Substitutions in a minibinder against a bacterial TNase-like protein

The site posed a problem of mixed chemistry: isoleucine, leucine, valine and phenylalanine lay among arginines and glutamates, so a partner had to cover nonpolar surface while accommodating both charges. The target was a bacterial TNase-like domain-containing protein, possibly just one domain of it. All structures and binding effects described here were computed, not measured.

Target sequence: MRRPHAERWVLAAALLSLLAGCRHLPVPQAPGGRVIRIIDGDTIEVLLERQVVRVRLYGIDCPERGQAFGTAARQFTGQLCFGRTVRLRTRGADRYGRLLAEVVLPDGRVLNHELLRAGLAWWYREFAPQAGELEALEREARAARRGLWSQADPLPPWEFRRASKRPAQAGR

Starting binder: MLSEEDKKFIKDLVDELAEEFKEAKEAGSEDGKLPGVEDKNPTVEEVKEMMTEILEDYLKELNQ

Here is the predicted structure of the unmutated complex.
Amino acid sequence: MRRPHAERWVLAAALLSLLAGCRHLPVPQAPGGRVIRIIDGDTIEVLLERQVVRVRLYGIDCPERGQAFGTAARQFTGQLCFGRTVRLRTRGADRYGRLLAEVVLPDGRVLNHELLRAGLAWWYREFAPQAGELEALEREARAARRGLWSQADPLPPWEFRRASKRPAQAGR
Amino acid sequence: MLSEEDKKFIKDLVDELAEEFKEAKEAGSEDGKLPGVEDKNPTVEEVKEMMTEILEDYLKELNQ
Repeated sequence: MRRPHAERWVLAAALLSLLAGCRHLPVPQAPGGRVIRIIDGDTIEVLLERQVVRVRLYGIDCPERGQAFGTAARQFTGQLCFGRTVRLRTRGADRYGRLLAEVVLPDGRVLNHELLRAGLAWWYREFAPQAGELEALEREARAARRGLWSQADPLPPWEFRRASKRPAQAGR
Repeated sequence: MLSEEDKKFIKDLVDELAEEFKEAKEAGSEDGKLPGVEDKNPTVEEVKEMMTEILEDYLKELNQ
């Protein structure tokens, strides 16, 4: 009987990336994890084997709770991944101990990208400045006036957090 | 087949998640609603049953 551990997958992926001479961070091939809680549009909790891991979606920033489209973003994330097995392509961890990742859905779509495409997230330029794919998806959503881009002057989540004095959701 | 350790793990985690849901529901926060579920006003017992099934299915998959 086999009992895979998440650390074995992370170590294997890191080694393969080094052998390939790649300059970007490794994309670990962690085992599939079950999404067990939606914190907000860009933050979920995933059960990886028997460990609950808080995952922050890499490179995007969703509207906050109480902000316009915040509930819509949370619902969209839940509709795509709650209760489902996802794969995590890690990009590191933040200072709060959250795993920074791209979340790959069962059908192969990337949740991070779908939130941008739907106009339910901002490209987090300061954190992912060379993510041309994320920029392009945001631009597409803006041009189509999807979701939050249907507003005349949409307020970024980082400005909303400053104005409301709410505790920051870790996105920076 | 799930082991007795797996059953205890599931029960403990479900109880924790359900308590958080119950507290959020009583406080009227958005956490008292389950995103991605058609019934947006489930009872605490319905959440326990759903989460138990989700976790059981996952652990059975890991044990294959």

The 64-residue binder met the target with two helices and the loop between them. Every substitution was in the binder, and each mutant was built on and compared with the baseline, meaning the best design up to that point.

Mutant 1. P35H and L59H altered a loop proline that lay against target I38, R74 and Q75, and a second-helix leucine that touched target R50. Predicted affinity was greatly lowered, and the starting design remained the baseline. No reliable pose emerged. A polar ring may have fitted poorly at either nonpolar position, but the two effects could not be separated.

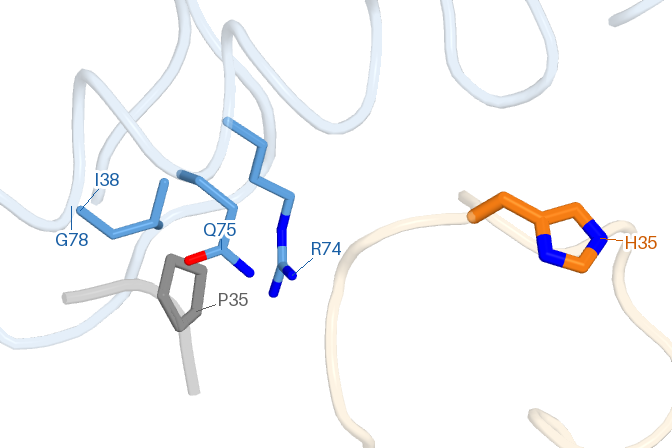
P35H laid onto the earlier pose near target I38, R74, Q75 and G78, with the old side chain gray, the new one orange and target residues blue. Here and below, any dashes link polar atoms that lie close in one sampled model; the description keeps to bonds found in a majority of the models.

Mutant 2. P35A changed only the proline resting on target I38, R74 and Q75. The model suggested that this variant may well bind more tightly, and it became the baseline. Alanine kept all three contacts. Binder L13 gained packing on target L47, while binder D31 lost its salt bridge to target R74. A methyl group apparently sufficed here, and releasing proline's backbone constraint may have let the binder settle better.

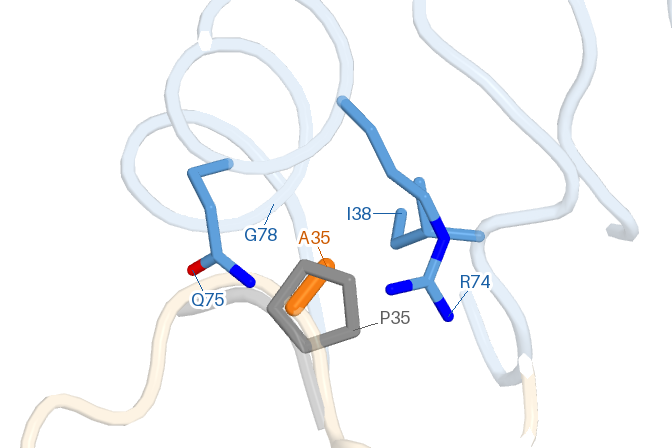
P35A with target I38, R74, Q75 and G78.

Mutant 3. E20R, E30D and L59F came together. Binder E20 had formed a salt bridge with target R37, binder E30 had packed and hydrogen-bonded against target T71 and R74, and binder L59 had only grazed target E49 and R50. The predicted outcome was a gain of affinity, and all three were carried forward. The new arginine paired with target E45, despite lying near the like charge of target R37, and the aspartate merely brushed target R74. The phenylalanine packed on target R50, as binder E5 now did too. Aromatic rings suit arginine's flat charged group, which may have helped offset the lost loop contacts, but no substitution could be credited alone.

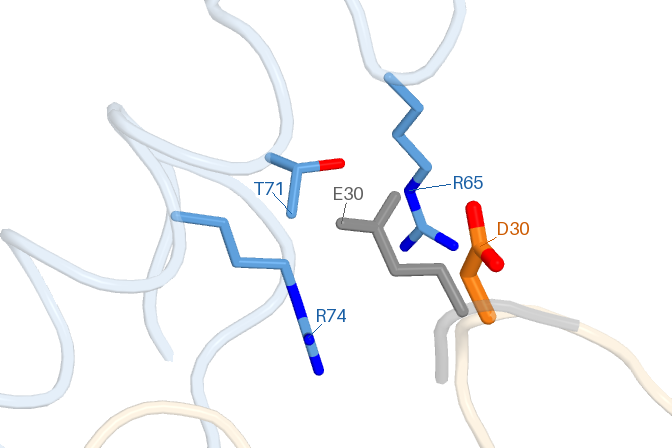
E30D with target R65, T71 and R74.

Mutant 4. E5D, G36N and F59W replaced two residues touching target R50, binder E5 and F59, and a loop glycine whose backbone hydrogen-bonded to target Q75. The computed binding call was a large loss, so the baseline stood. The complex could not be modelled with confidence. Shortened reach, a constrained loop and an oversized ring were all possible causes.

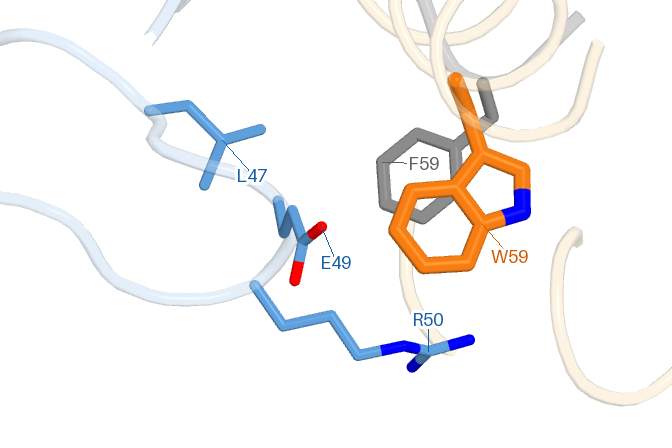
F59W laid onto the earlier pose near target L47, E49 and R50.

Mutant 5. L62Y changed a leucine near the end of the second helix that packed on target E49. Relative to the baseline, predicted affinity fell sharply, and the leucine was kept. No dependable pose was found. This substitution alone was responsible, perhaps because tyrosine's length and hydroxyl were hard to accommodate, although no contacts were available to confirm that.

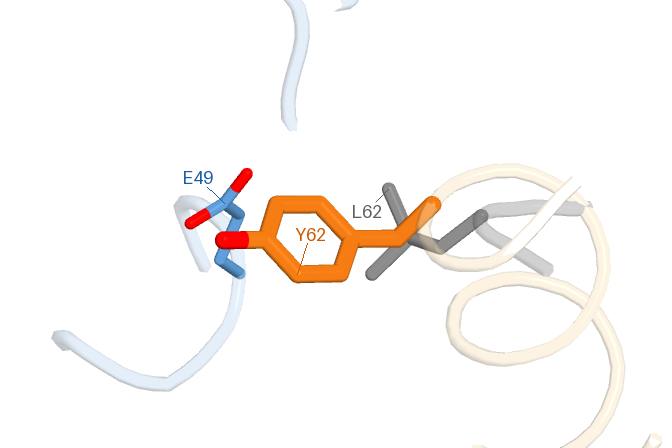
L62Y laid onto the earlier pose beside target E49.

Mutant 6. L17Y and D57W replaced a leucine on target I36 and an aspartate salt-bridged to target R34. By prediction, this variant may well bind far less tightly, and it was set aside. Its placement on the target was uncertain. Tryptophan could not preserve the charge pair, and tyrosine may have crowded the nonpolar contact; either could have mattered.

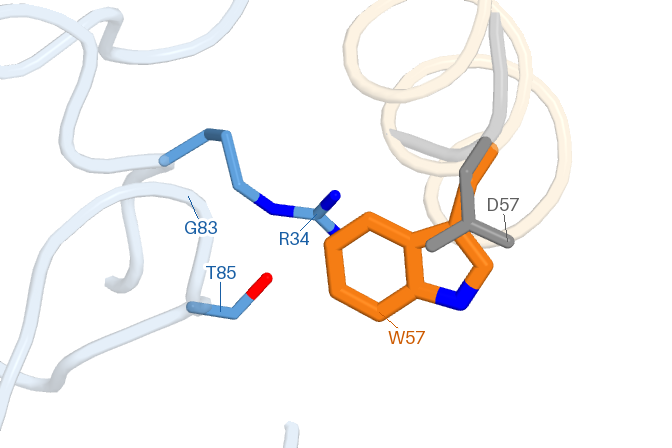
D57W laid onto the earlier pose near target R34, G83 and T85.

Mutant 7. E5D and D31A altered the glutamate lying against target R50 and the loop aspartate paired with target R65. The predicted outcome was a large loss of affinity, leaving the baseline unchanged. The binder shifted, and neither new residue held a stable target contact. Losing the salt bridge may have unmoored the loop, though E5D, shared with mutant 4, could also have contributed.

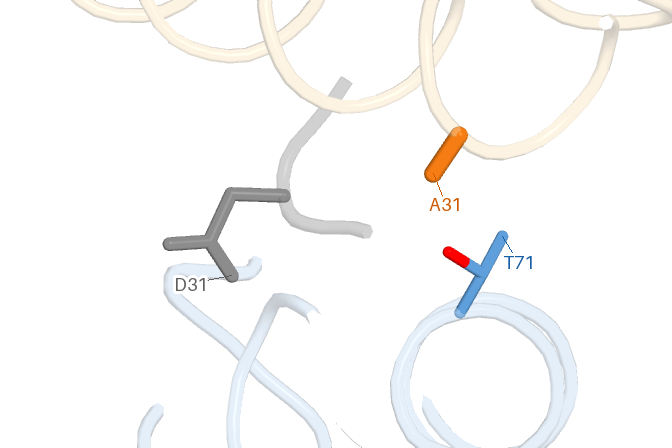
D31A near target T71, with the old binder laid onto the new pose.

Mutant 8. F9Y and D31W changed a phenylalanine packed on target L47 and R50, and the aspartate bridging to target R65. The modelled binding call was a heavy loss, and neither was adopted. No trustworthy pose resulted. A second poor result without binder D31 was consistent with a need for its charge, but the added hydroxyl beside target L47 was another candidate.

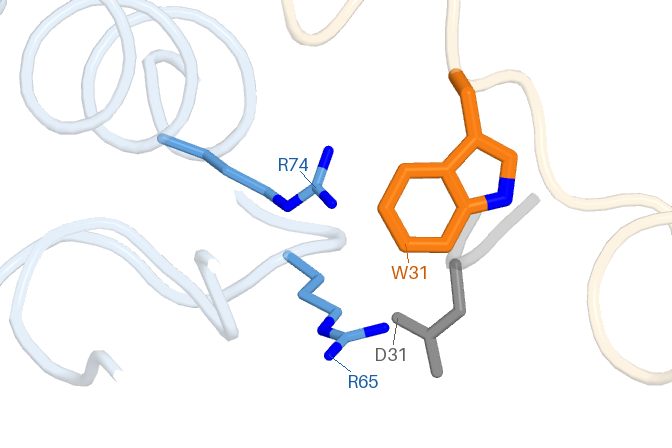
D31W laid onto the earlier pose near target R65 and R74.

Mutant 9. E5S, L13M and A35R altered three packing residues: binder E5 on target R50, binder L13 on target L47 and V52, and binder A35 on target I38, R74 and Q75. Predicted affinity was much lower than that of the baseline, which was retained. The pose was unresolved. Arginine would have brought bulk and positive charge beside target R74, a plausible but unisolated cause.

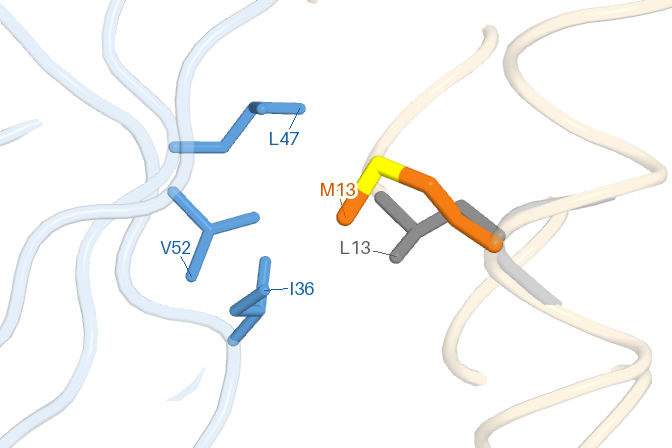
L13M laid onto the earlier pose near target I36, L47 and V52.

Mutant 10. G32A and M51Y replaced a loop glycine with no lasting target contact and a methionine packed on target I36 and F82. The calculation indicated that this variant may well bind more tightly, and it became the baseline. Tyrosine retained both contacts and added a hydrogen bond to the backbone of target I36. The alanine made no stable contact, and binder G36 lost its backbone hydrogen bond to target Q75. Combining nonpolar cover with a polar anchor seemed the likelier benefit, although alanine might have helped by stiffening the loop.

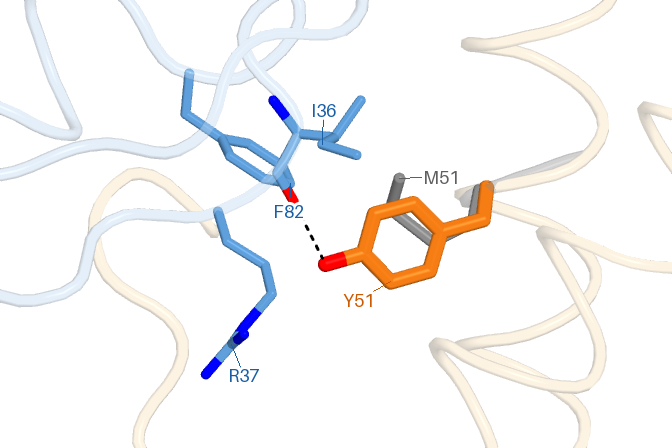
M51Y with target I36, R37 and F82.

Mutant 11. E5F exchanged the glutamate resting on target R50 for an aromatic residue. The predicted outcome was essentially no change in affinity, so the glutamate stayed. Phenylalanine packed on the same arginine. Negative charge therefore seemed dispensable here, provided the side chain could still reach the target.

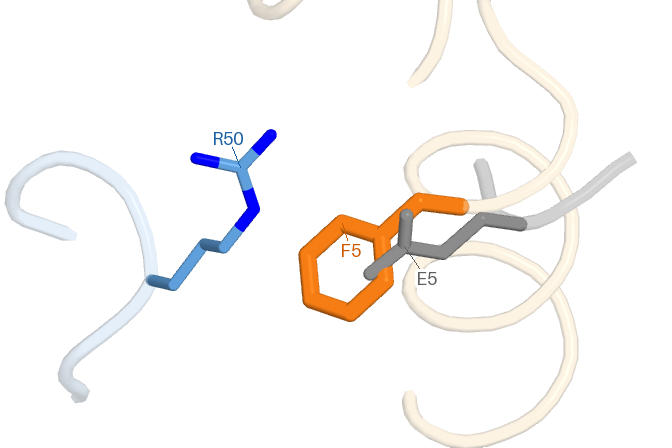
E5F with target R50.

Mutant 12. L55M, Y58N and F59Y all fell in the second helix. Binder L55 had lightly touched target I36 and L47, and binder F59 had packed on target R50. Binder Y58 had packed on target G33, R34, L47 and E49 and hydrogen-bonded to the backbones of target G32, L47 and E49. The computed binding call was a large loss, and the baseline held. No credible pose was obtained. Asparagine was probably too short to maintain the tyrosine's network, though its companions were not tested separately.

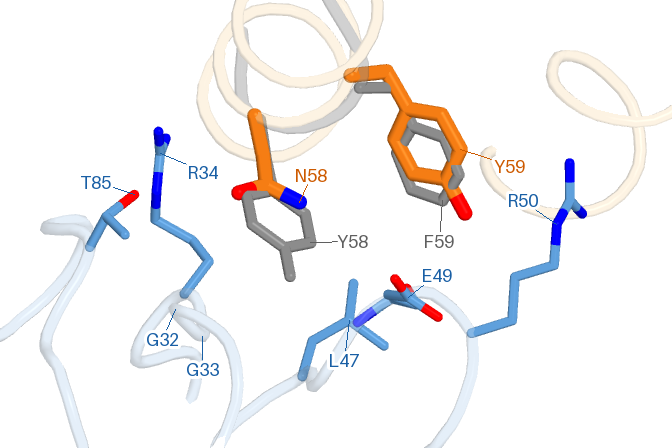
Y58N and F59Y laid onto the earlier pose near target G32, G33, R34, L47, E49, R50 and T85.

Mutant 13. L17I, L34S and Y58R changed the leucine on target I36, a loop leucine without persistent target contact, and the tyrosine lodged among target G32, G33, R34, L47 and E49. Predicted affinity was greatly lowered, and all three were dropped. The model gave no secure placement. Arginine lacked the ring and may have been repelled by target R34, but either leucine might also have supported the binder's fold.

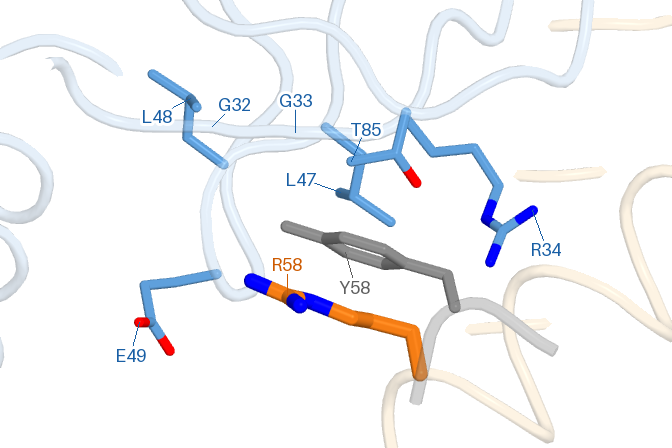
Y58R with target G32, G33, R34, L47, L48, E49 and T85.

Mutant 14. M50K, F59P and L62F replaced residues that packed on target F82, R50 and E49, respectively. As modelled, this variant may well bind much less tightly, and it was not kept. Lysine still touched target F82 and the new phenylalanine still touched target E49, but proline made no stable contact. Binder L13 lost target V52, and binder Y58 lost its hydrogen bond to target G32. Proline may have distorted the helix, while charge on the nonpolar patch or extra bulk at binder position 62 could have added to the cost.

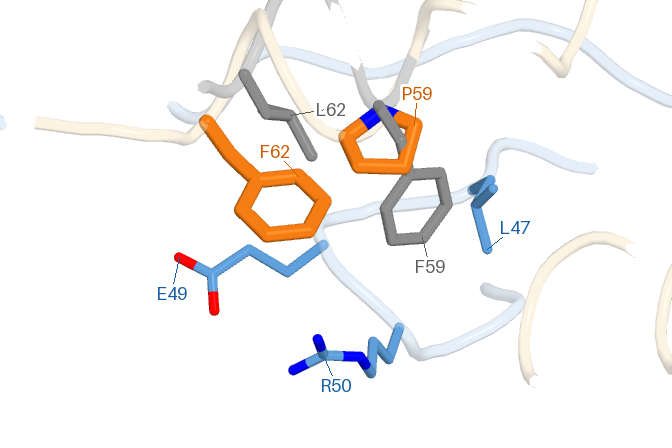
L62F and F59P with target L47, E49 and R50.

Mutant 15. E5R, D6Y and R20Y altered binder E5, which packed on target R50, binder D6, which formed a salt bridge with it, and binder R20, which paired with target E45 near target R37. The predicted outcome was a severe loss of affinity, and the baseline remained. No reliable complex emerged. Removing two charge pairs while placing an arginine beside target R50 probably spoiled the first helix's electrostatic match.

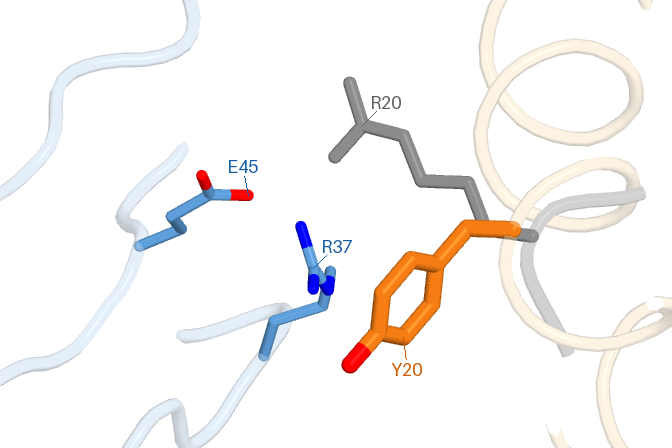
R20Y laid onto the earlier pose near target R37 and E45.

Mutant 16. V37Y and Y58Q replaced a loop valine on target F82 and the tyrosine bonded to the backbones of target G32, L47 and E49. The predicted binding call was a large loss, and neither was retained. Glutamine packed on target G33 and R34 and hydrogen-bonded to the backbones of target R34 and L47, while the new tyrosine found no stable contact. Binder A35 left target I38, R74 and Q75 for target G78, and binder D30 and D31 gained a backbone hydrogen bond and a salt bridge, respectively, to target R74. These polar additions apparently could not make up for the packing lost at both sites.

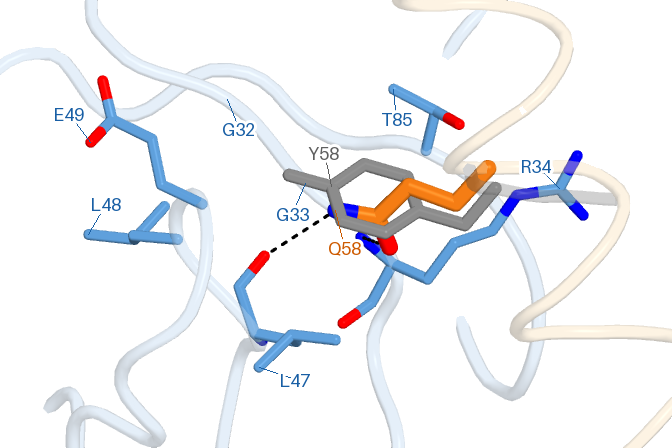
Y58Q with target G32, G33, R34, L47, L48, E49 and T85.

The best design overall was mutant 10, carrying E20R, E30D, G32A, P35A, M51Y and L59F. Its interface was modelled with confidence, and it was predicted to bind far better than the starting design.

Final binder: MLSEEDKKFIKDLVDELAERFKEAKEAGSDDAKLAGVEDKNPTVEEVKEMYTEILEDYFKELNQ

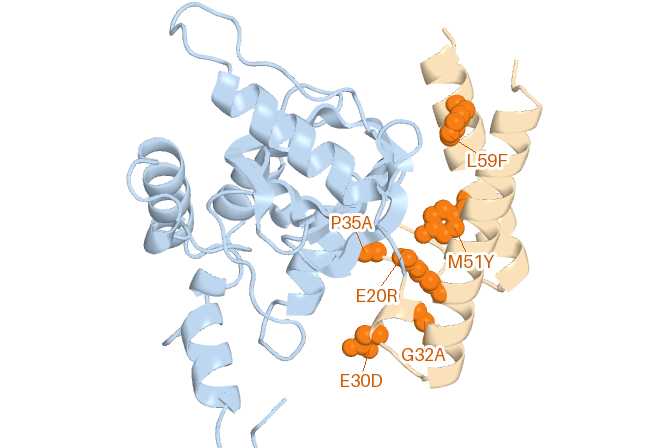
The final complex, with the target pale blue, the binder pale orange and side chains that differ from the start as orange spheres.

The predictions favored nonpolar cover of target I36, L47, V52 and F82, supplied by binder F9, L13, L17, V37, M50 and I54, together with tyrosines at binder positions 51 and 58 that both packed and bonded to exposed target backbone. They also favored a small alanine at binder position 35, phenylalanine at 59 against target R50, and leucine at 62 against target E49. Around this packing, binder D6 paired with target R50, binder D31 with target R65, binder D57 and E61 with target R34, and binder R20 with target E45. Binder position 5 accepted either glutamate or phenylalanine.

The predictions disfavored tyrosine at binder position 62. Less certainly, because these changes came in combinations, they argued against replacing binder Y58, removing the acids that paired with target arginines, putting a large side chain at binder position 35, or placing proline in the second helix.